# Side-chain swaps in a minibinder against a DUF4274 protein

Target, a DUF4274 domain-containing protein from Bacillales: MDKKDIKFLEELLYNTDKDDLVRVTRNIENPVILQVFAANYNWNSGFDVPKAILENENCDYGTGLLMFHYADGYRMLESPDNVSASALEEWKDFLIQTYQKLINLQFKSQNIS

Starting minibinder, 71 residues: MFNVWIDLFYRLEVRGEDEAAEVVAELIEEVRRKGESNMSPKEFLKRAREKLKEAGSEEGVRVADEIYRLL

Structure prediction before any mutation:
Amino acid sequence: MDKKDIKFLEELLYNTDKDDLVRVTRNIENPVILQVFAANYNWNSGFDVPKAILENENCDYGTGLLMFHYADGYRMLESPDNVSASALEEWKDFLIQTYQKLINLQFKSQNIS
Amino acid sequence: MFNVWIDLFYRLEVRGEDEAAEVVAELIEEVRRKGESNMSPKEFLKRAREKLKEAGSEEGVRVADEIYRLL
């Protein structure tokens, strides 16, 4: 990533309102930017932005894997019934969506490890 | 970066501590509304422990302490 990409990410991470952030995320074309964004996003802020990253057509399979891990994806692997029954809707829905995209290979690329 | 609030919520939920899990969900929503989402995992667990103690959840306090000790 070059200096412009780093400044863009800093603006996204530290200086962009949440409603704008989802909209801007949908328009990111560079899969590496999406990956670095997902890796540095503060997930205490909820799942709206991670969902926007996941749904971006340029989101790489490796970024899906990273986000599955960051959302405690191993709990889906250990006990899918407990995840499905969870009342934590934002987490459960994101985790199920991510899992399904991963197992169905619903990504355009698989270049990020 | 693990989300300690998810870990705490899930552990309480699978133990059948639904009221305690709801306290955790309410806290994360409050944190978001106040613009405090950059709060450290340890700080979040301290606040969660206080809320769980106020709610009378002894199991909630124990689980929050368990996670805190692992950090």

The target site combines hydrophobic residues (W43, F47, L88, W91), polar groups (N42, N44, N82, S86) and charges (D72, R75, E90). The binder meets it with its first two helices and nearby loops. All structures and binding outcomes here are computed, and none has been measured.

## I6Y

In terms of predicted binding, I6Y is an improvement over the starting design. In helix 1, I6 rests against target F47, L88 and W91. Tyrosine keeps the first two contacts and adds a hydrogen bond to the target's W43 backbone, suggesting that this hydrophobic patch rewards a ring with a polar tip. Binder N3 also trades its bond to target Y70 for one to N44. The swap is carried forward.

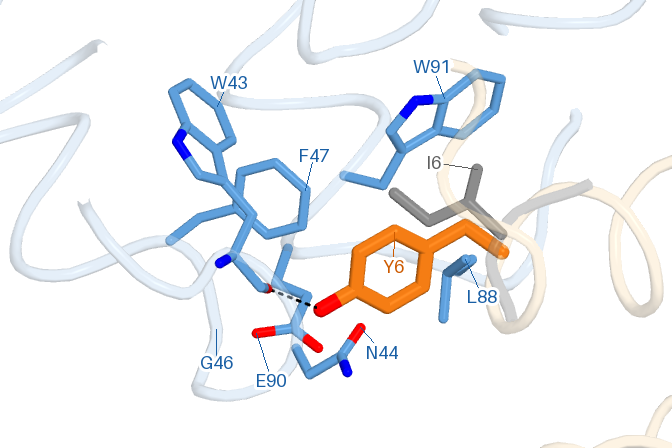
I6Y beside target W43, F47, L88 and W91, with the old side chain gray, the new one orange and target residues blue. Here and below, any dashes link polar atoms that lie close in one sampled model; the discussion ignores those that don't recur across predictions.

## R32Q

The binder bearing R32Q is expected to stick far worse than the best design so far. From helix 2, R32 hydrogen-bonds to the target's N44 backbone and forms a salt bridge with E90. Glutamine preserves only the hydrogen bond, so the missing charge probably matters. Binder Y6 also loses its bond to target W43.

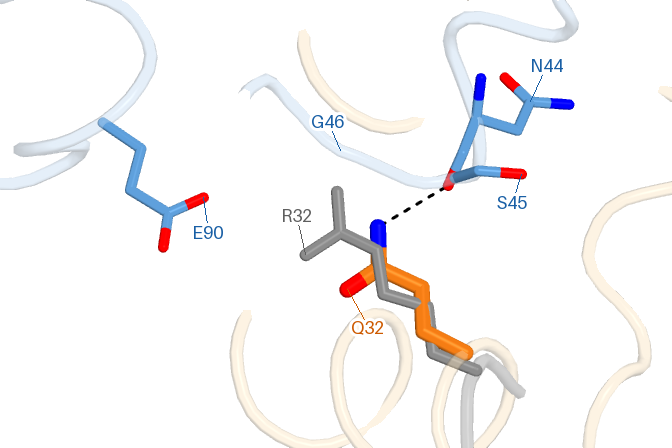
R32Q beside target N44, S45 and E90.

## F9H+A25R

According to the prediction, F9H+A25R makes the binder better at holding the target. In helix 1, F9 contacts target A87 and L88, while histidine retains only L88. In helix 2, A25 has no stable partner, and the longer arginine just grazes the same two residues. Binder R32 and S37 gain packing against target S45 and N44, respectively. Neither swap can be credited alone, and both are kept.

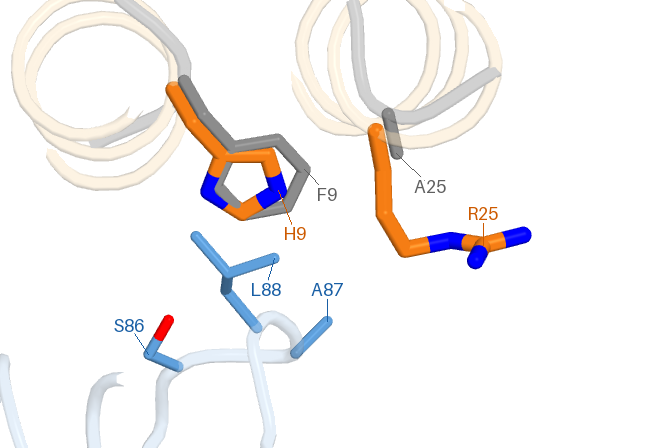
F9H+A25R beside target S86, A87 and L88.

## F2N+Y10G

The F2N+Y10G candidate's modelled engagement with the target fades sharply. Binder F2, in the opening loop, lies against target Y70, and Y10 in helix 1 against target R75, N82 and W91. The candidate cannot be placed reliably. Removing two rings plausibly costs packing, and glycine may also loosen the helix.

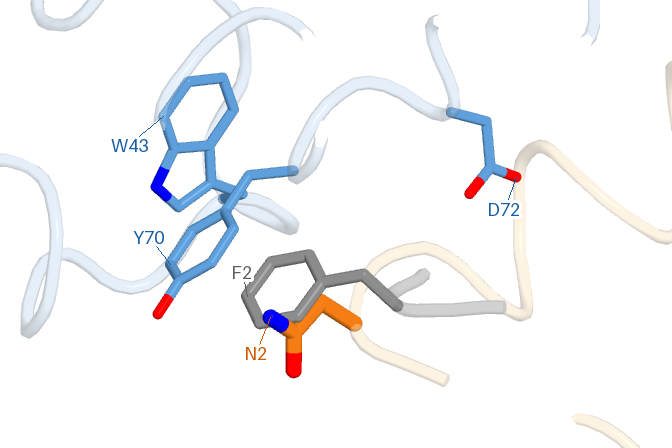
F2N, overlaid on the earlier design's pose, beside target W43, Y70 and D72.

## Y6F+H9Y

Introduced into the binder, Y6F+H9Y severely compromises predicted affinity. Phenylalanine lacks the hydroxyl that Y6 offers to target W43, while tyrosine puts a larger ring where H9 meets target L88. No dependable binding geometry emerges, and either swap could be responsible.

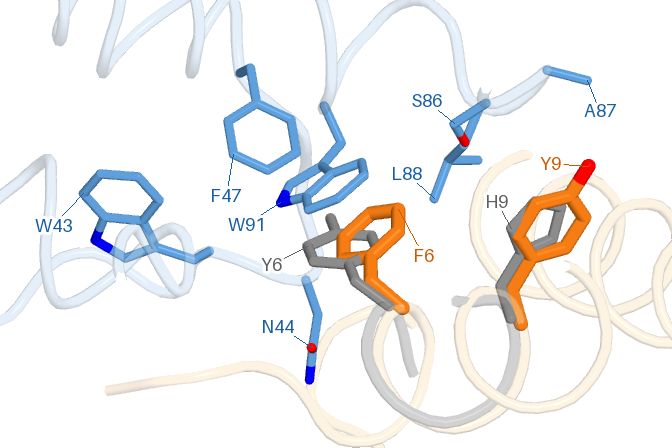
Y6F+H9Y beside target W43, F47, A87 and L88.

## K46E

With the best design so far as the baseline, K46E keeps computed affinity about level. Neither side chain makes a lasting target contact from this helix 3 position, which probably explains why reversing the charge matters so little. The swap is not adopted.

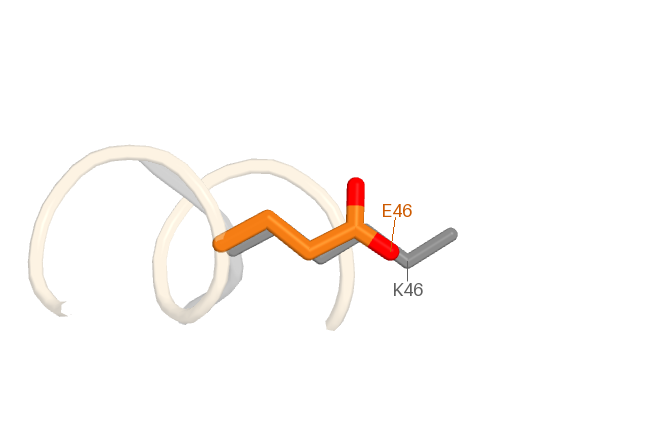
K46E, with no target residue near enough to be drawn.

## N3A

For predicted binding, N3A is a large step backward. In the binder's opening loop, N3 hydrogen-bonds to target N44, whereas alanine only brushes N44, Y70 and D72. Binder Y6 switches its hydrogen bond from target W43 to E90, and binder S37 loses its backbone bond to target N44. The small amide may therefore help align several contacts.

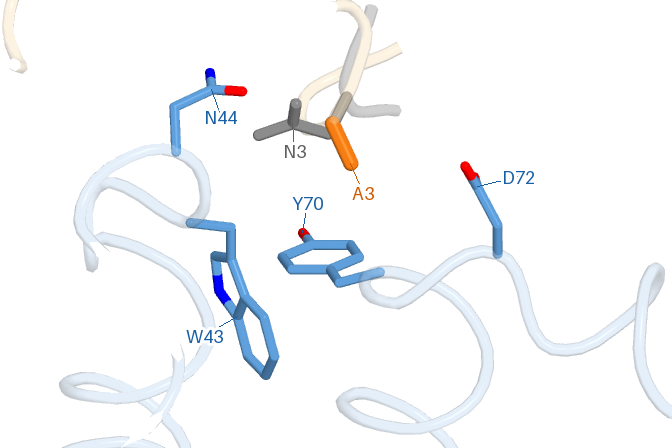
N3A beside target N44, Y70 and D72.

## R32I

The binder bearing R32I is predicted to stick much less well than the best design so far. R32 engages target N44, S45 and E90, and a short, branched hydrocarbon can supply neither its hydrogen bond nor its salt bridge. That is a likely cause, although the candidate's position on the target is uncertain.

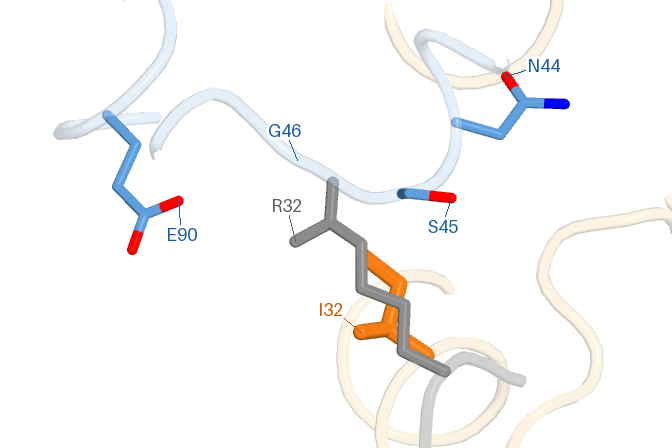
R32I beside target N44, S45 and E90.

## Y6L

According to the prediction, Y6L makes the binder worse at holding the target. Leucine settles against target W91, giving up tyrosine's contacts with F47 and L88 and its bond to the W43 backbone. Like the original isoleucine, it offers only hydrophobic bulk, which seems to satisfy this patch incompletely.

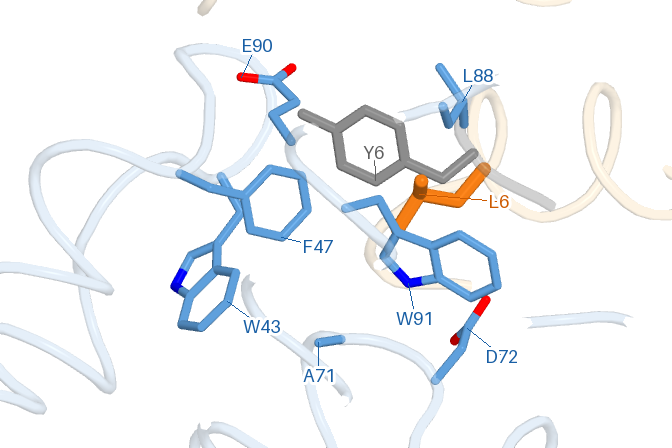
Y6L beside target W43, F47, L88 and W91.

## H9F+Y10E

With H9F+Y10E, modelled engagement drops steeply. Phenylalanine regains contact with target A87 alongside L88. Glutamate still meets target R75 and W91 and bonds to S86, but loses tyrosine's packing against N82. Binder S37 also lets go of target N44. A carboxylate may be a poor substitute for a broad ring even beside arginine, though the swaps are not separated.

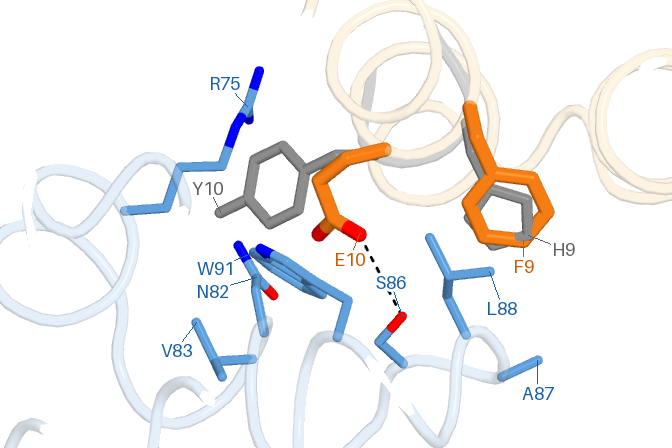
H9F+Y10E beside target R75, N82, S86, L88 and W91.

## R32L

Placed in the binder, R32L greatly weakens expected affinity. Leucine merely skims target N44 and S45, with no hydrogen bond or bridge to E90, and binder Y6 loses its bond to target W43. Glutamine, isoleucine and leucine all fare poorly here, pointing to a need for arginine's reach and charge.

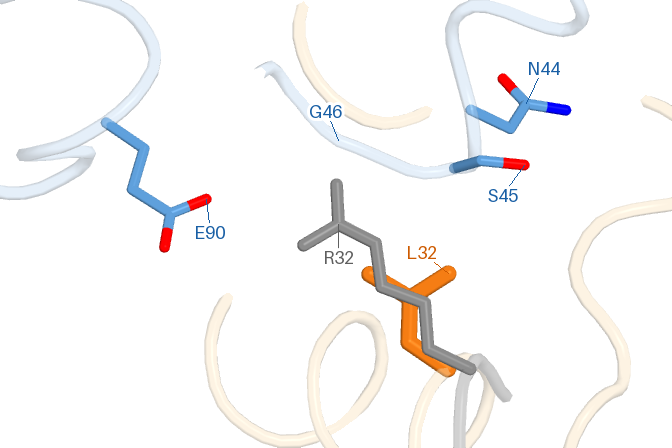
R32L beside target N44, S45 and E90.

## D7E+E29R

Against the best design so far, D7E+E29R raises predicted affinity. In helix 1, E7 keeps aspartate's salt bridge to target R75 and remains near D72, but its longer side chain also hydrogen-bonds to target Y74. In helix 2, R29 finds no steady partner, yet the swap removes a negative charge near target E90.

Elsewhere, the binder's N3 backbone bonds to target D72, its Y10 bonds to target N82, and its R25 settles against target A87. Added bonds and reduced repulsion may both contribute. Both swaps are carried forward.

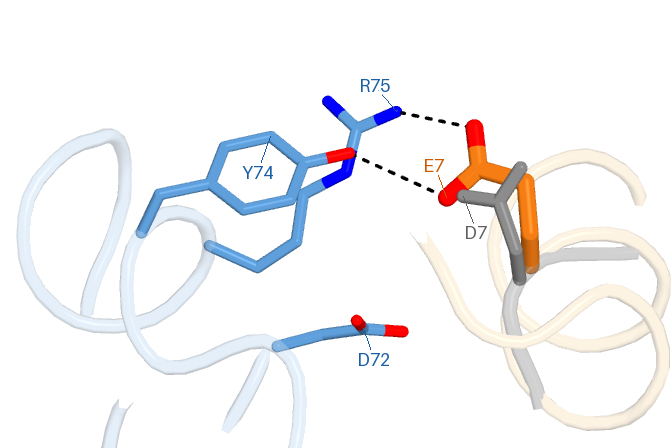
D7E beside target D72, Y74 and R75.

## Y10D

In terms of computed binding, Y10D is a major setback. Y10 lies against target R75, N82 and W91 and now bonds to N82, while the aspartate candidate has no trustworthy placement. Any attraction to target R75 apparently cannot replace the ring's surface and reach.

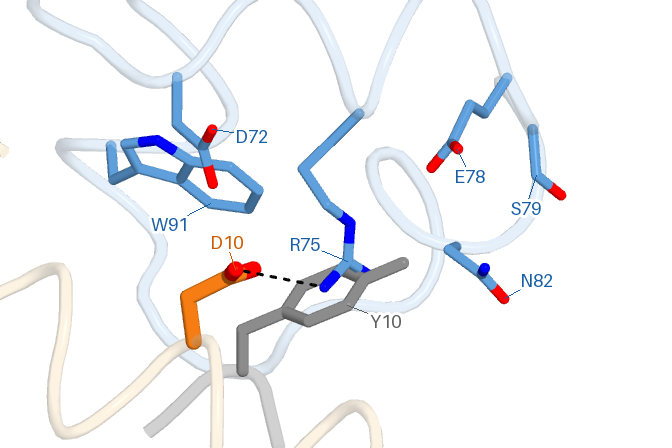
Y10D beside target R75, E78, N82 and W91.

## E7I+R11K

The binder bearing E7I+R11K is expected to hold on far more weakly than the best design so far. Isoleucine cannot reproduce E7's polar links to target Y74 and R75. Lysine retains the positive charge that R11, also in helix 1, places near target R75. Chemistry makes E7I the likelier cause, but the swaps are paired and the new contacts are unresolved.

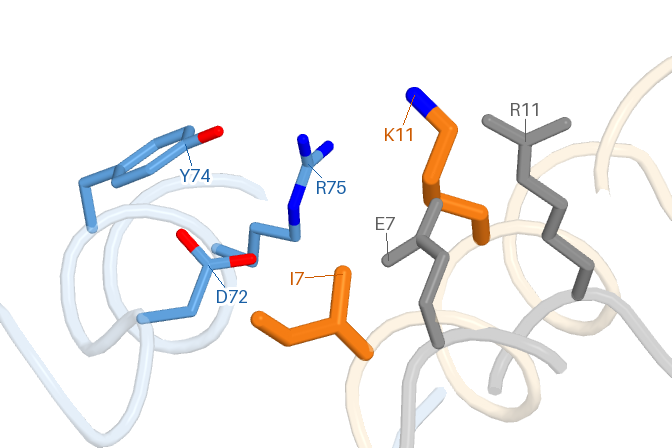
E7I+R11K beside target D72, Y74 and R75.

## Y6F

According to the prediction, Y6F alone makes the binder far worse at holding the target. Y6 nestles among target W43, F47, L88 and W91 and bonds to the W43 backbone. Removing just the hydroxyl leaves no reliable arrangement, which supports a central role for that bond. The contacts do not explain why leucine, also lacking a hydroxyl, costs less in an earlier design.

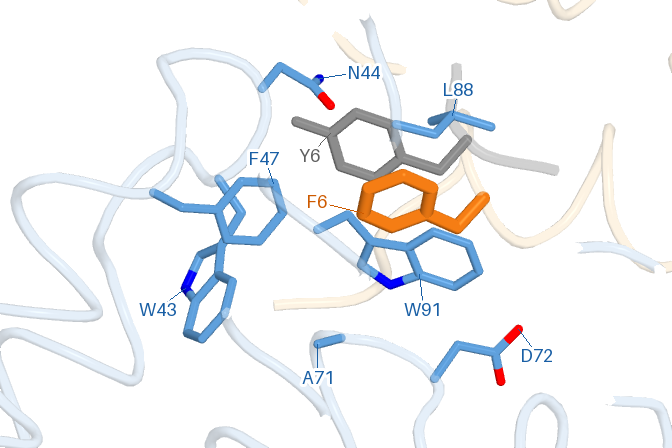
Y6F beside target W43, F47, L88 and W91.

## N3Q+Y10S

The N3Q+Y10S candidate's engagement is predicted to fade greatly. Glutamine lengthens the side chain that bonds to target N44, and serine removes the ring lying against target R75, N82 and W91. Either could disturb the fit, and the model settles on no clear complex.

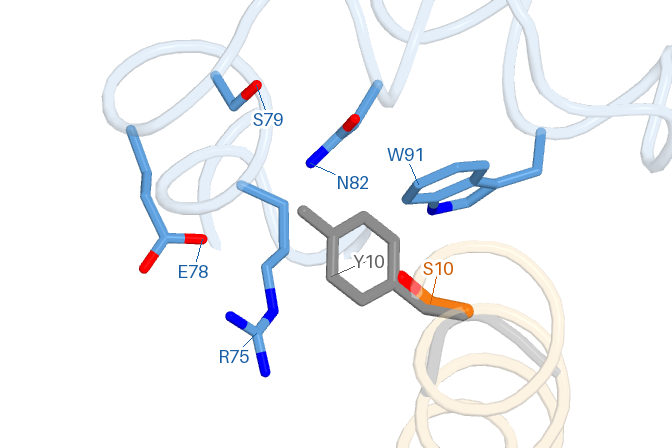
Y10S, overlaid on the earlier design's pose, beside target R75, N82 and W91.

## E13D+R25N

Introduced together, E13D+R25N leave computed affinity badly compromised. From helix 1, E13 hydrogen-bonds to target S86 and the A87 backbone, while binder R25 leans on target A87 and L88. Both shorter replacements make only glancing contact with this loop, suggesting that reach matters. Binder N3 and E7 also lose their bonds to target D72 and Y74, respectively.

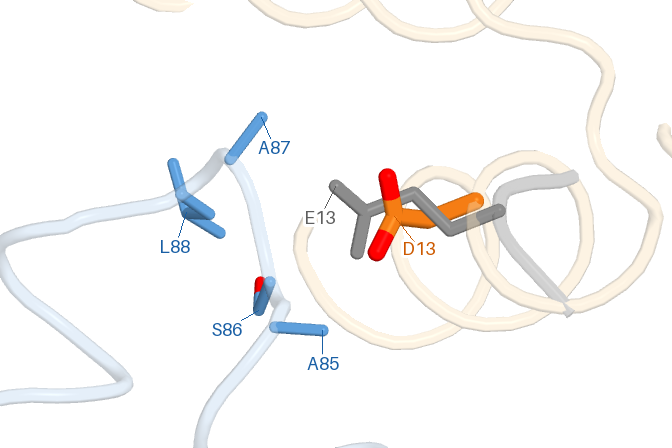
E13D beside target A85, S86, A87 and L88.

## E13P+V14I

Relative to the best design so far, E13P+V14I sharply lowers predicted affinity. Proline cannot make E13's bonds to target S86 and A87 and may distort helix 1. Isoleucine adds bulk where binder V14 meets target N82. The candidate has no credible bound position, and the two effects cannot be separated.

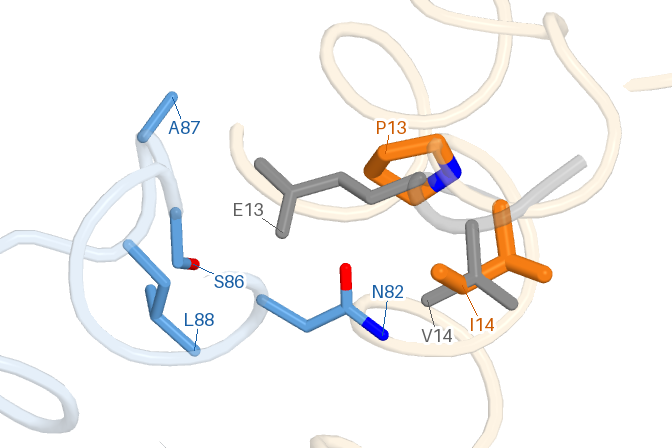
E13P+V14I, overlaid on the earlier design's pose, beside target N82, S86 and A87.

## The resulting design

The best design overall carries I6Y+D7E+F9H+A25R+E29R. It is predicted to bind far better than the starting design, with a confidently modelled interface.

Final sequence: MFNVWYELHYRLEVRGEDEAAEVVRELIREVRRKGESNMSPKEFLKRAREKLKEAGSEEGVRVADEIYRLL

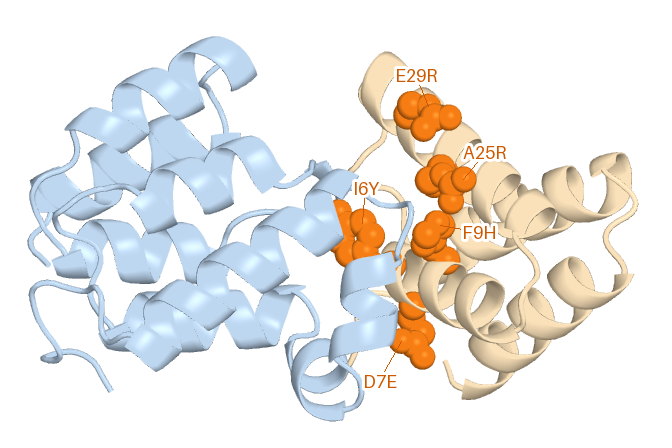
The final complex, with the target pale blue, the binder pale orange and side chains that differ from the start as orange spheres.

## What this target wants from a binder

The predictions favor two tyrosines on binder helix 1. Y6 fills the target patch of W43, F47, L88 and W91 while bonding to the W43 backbone, and Y10 spans target R75, N82 and W91.

Around them, the predictions favor polar side chains of suitable length: asparagine at binder position 3 for target N44, and arginine at 32 for the target's N44 backbone and E90. Paired swaps give less direct support to glutamate at 7 for target Y74 and R75, glutamate at 13 for target S86 and A87, and binder H9 with R25 beside target L88. They also hint that position 29, near target E90, should not be acidic.

The swaps to avoid, on this computed evidence, are those that remove the hydroxyl at binder position 6, the ring at 10, the amide at 3 or the long, positive side chain at 32. Shorter residues at 13 and 25, proline at 13 and a hydrophobic residue at 7 are also suspect.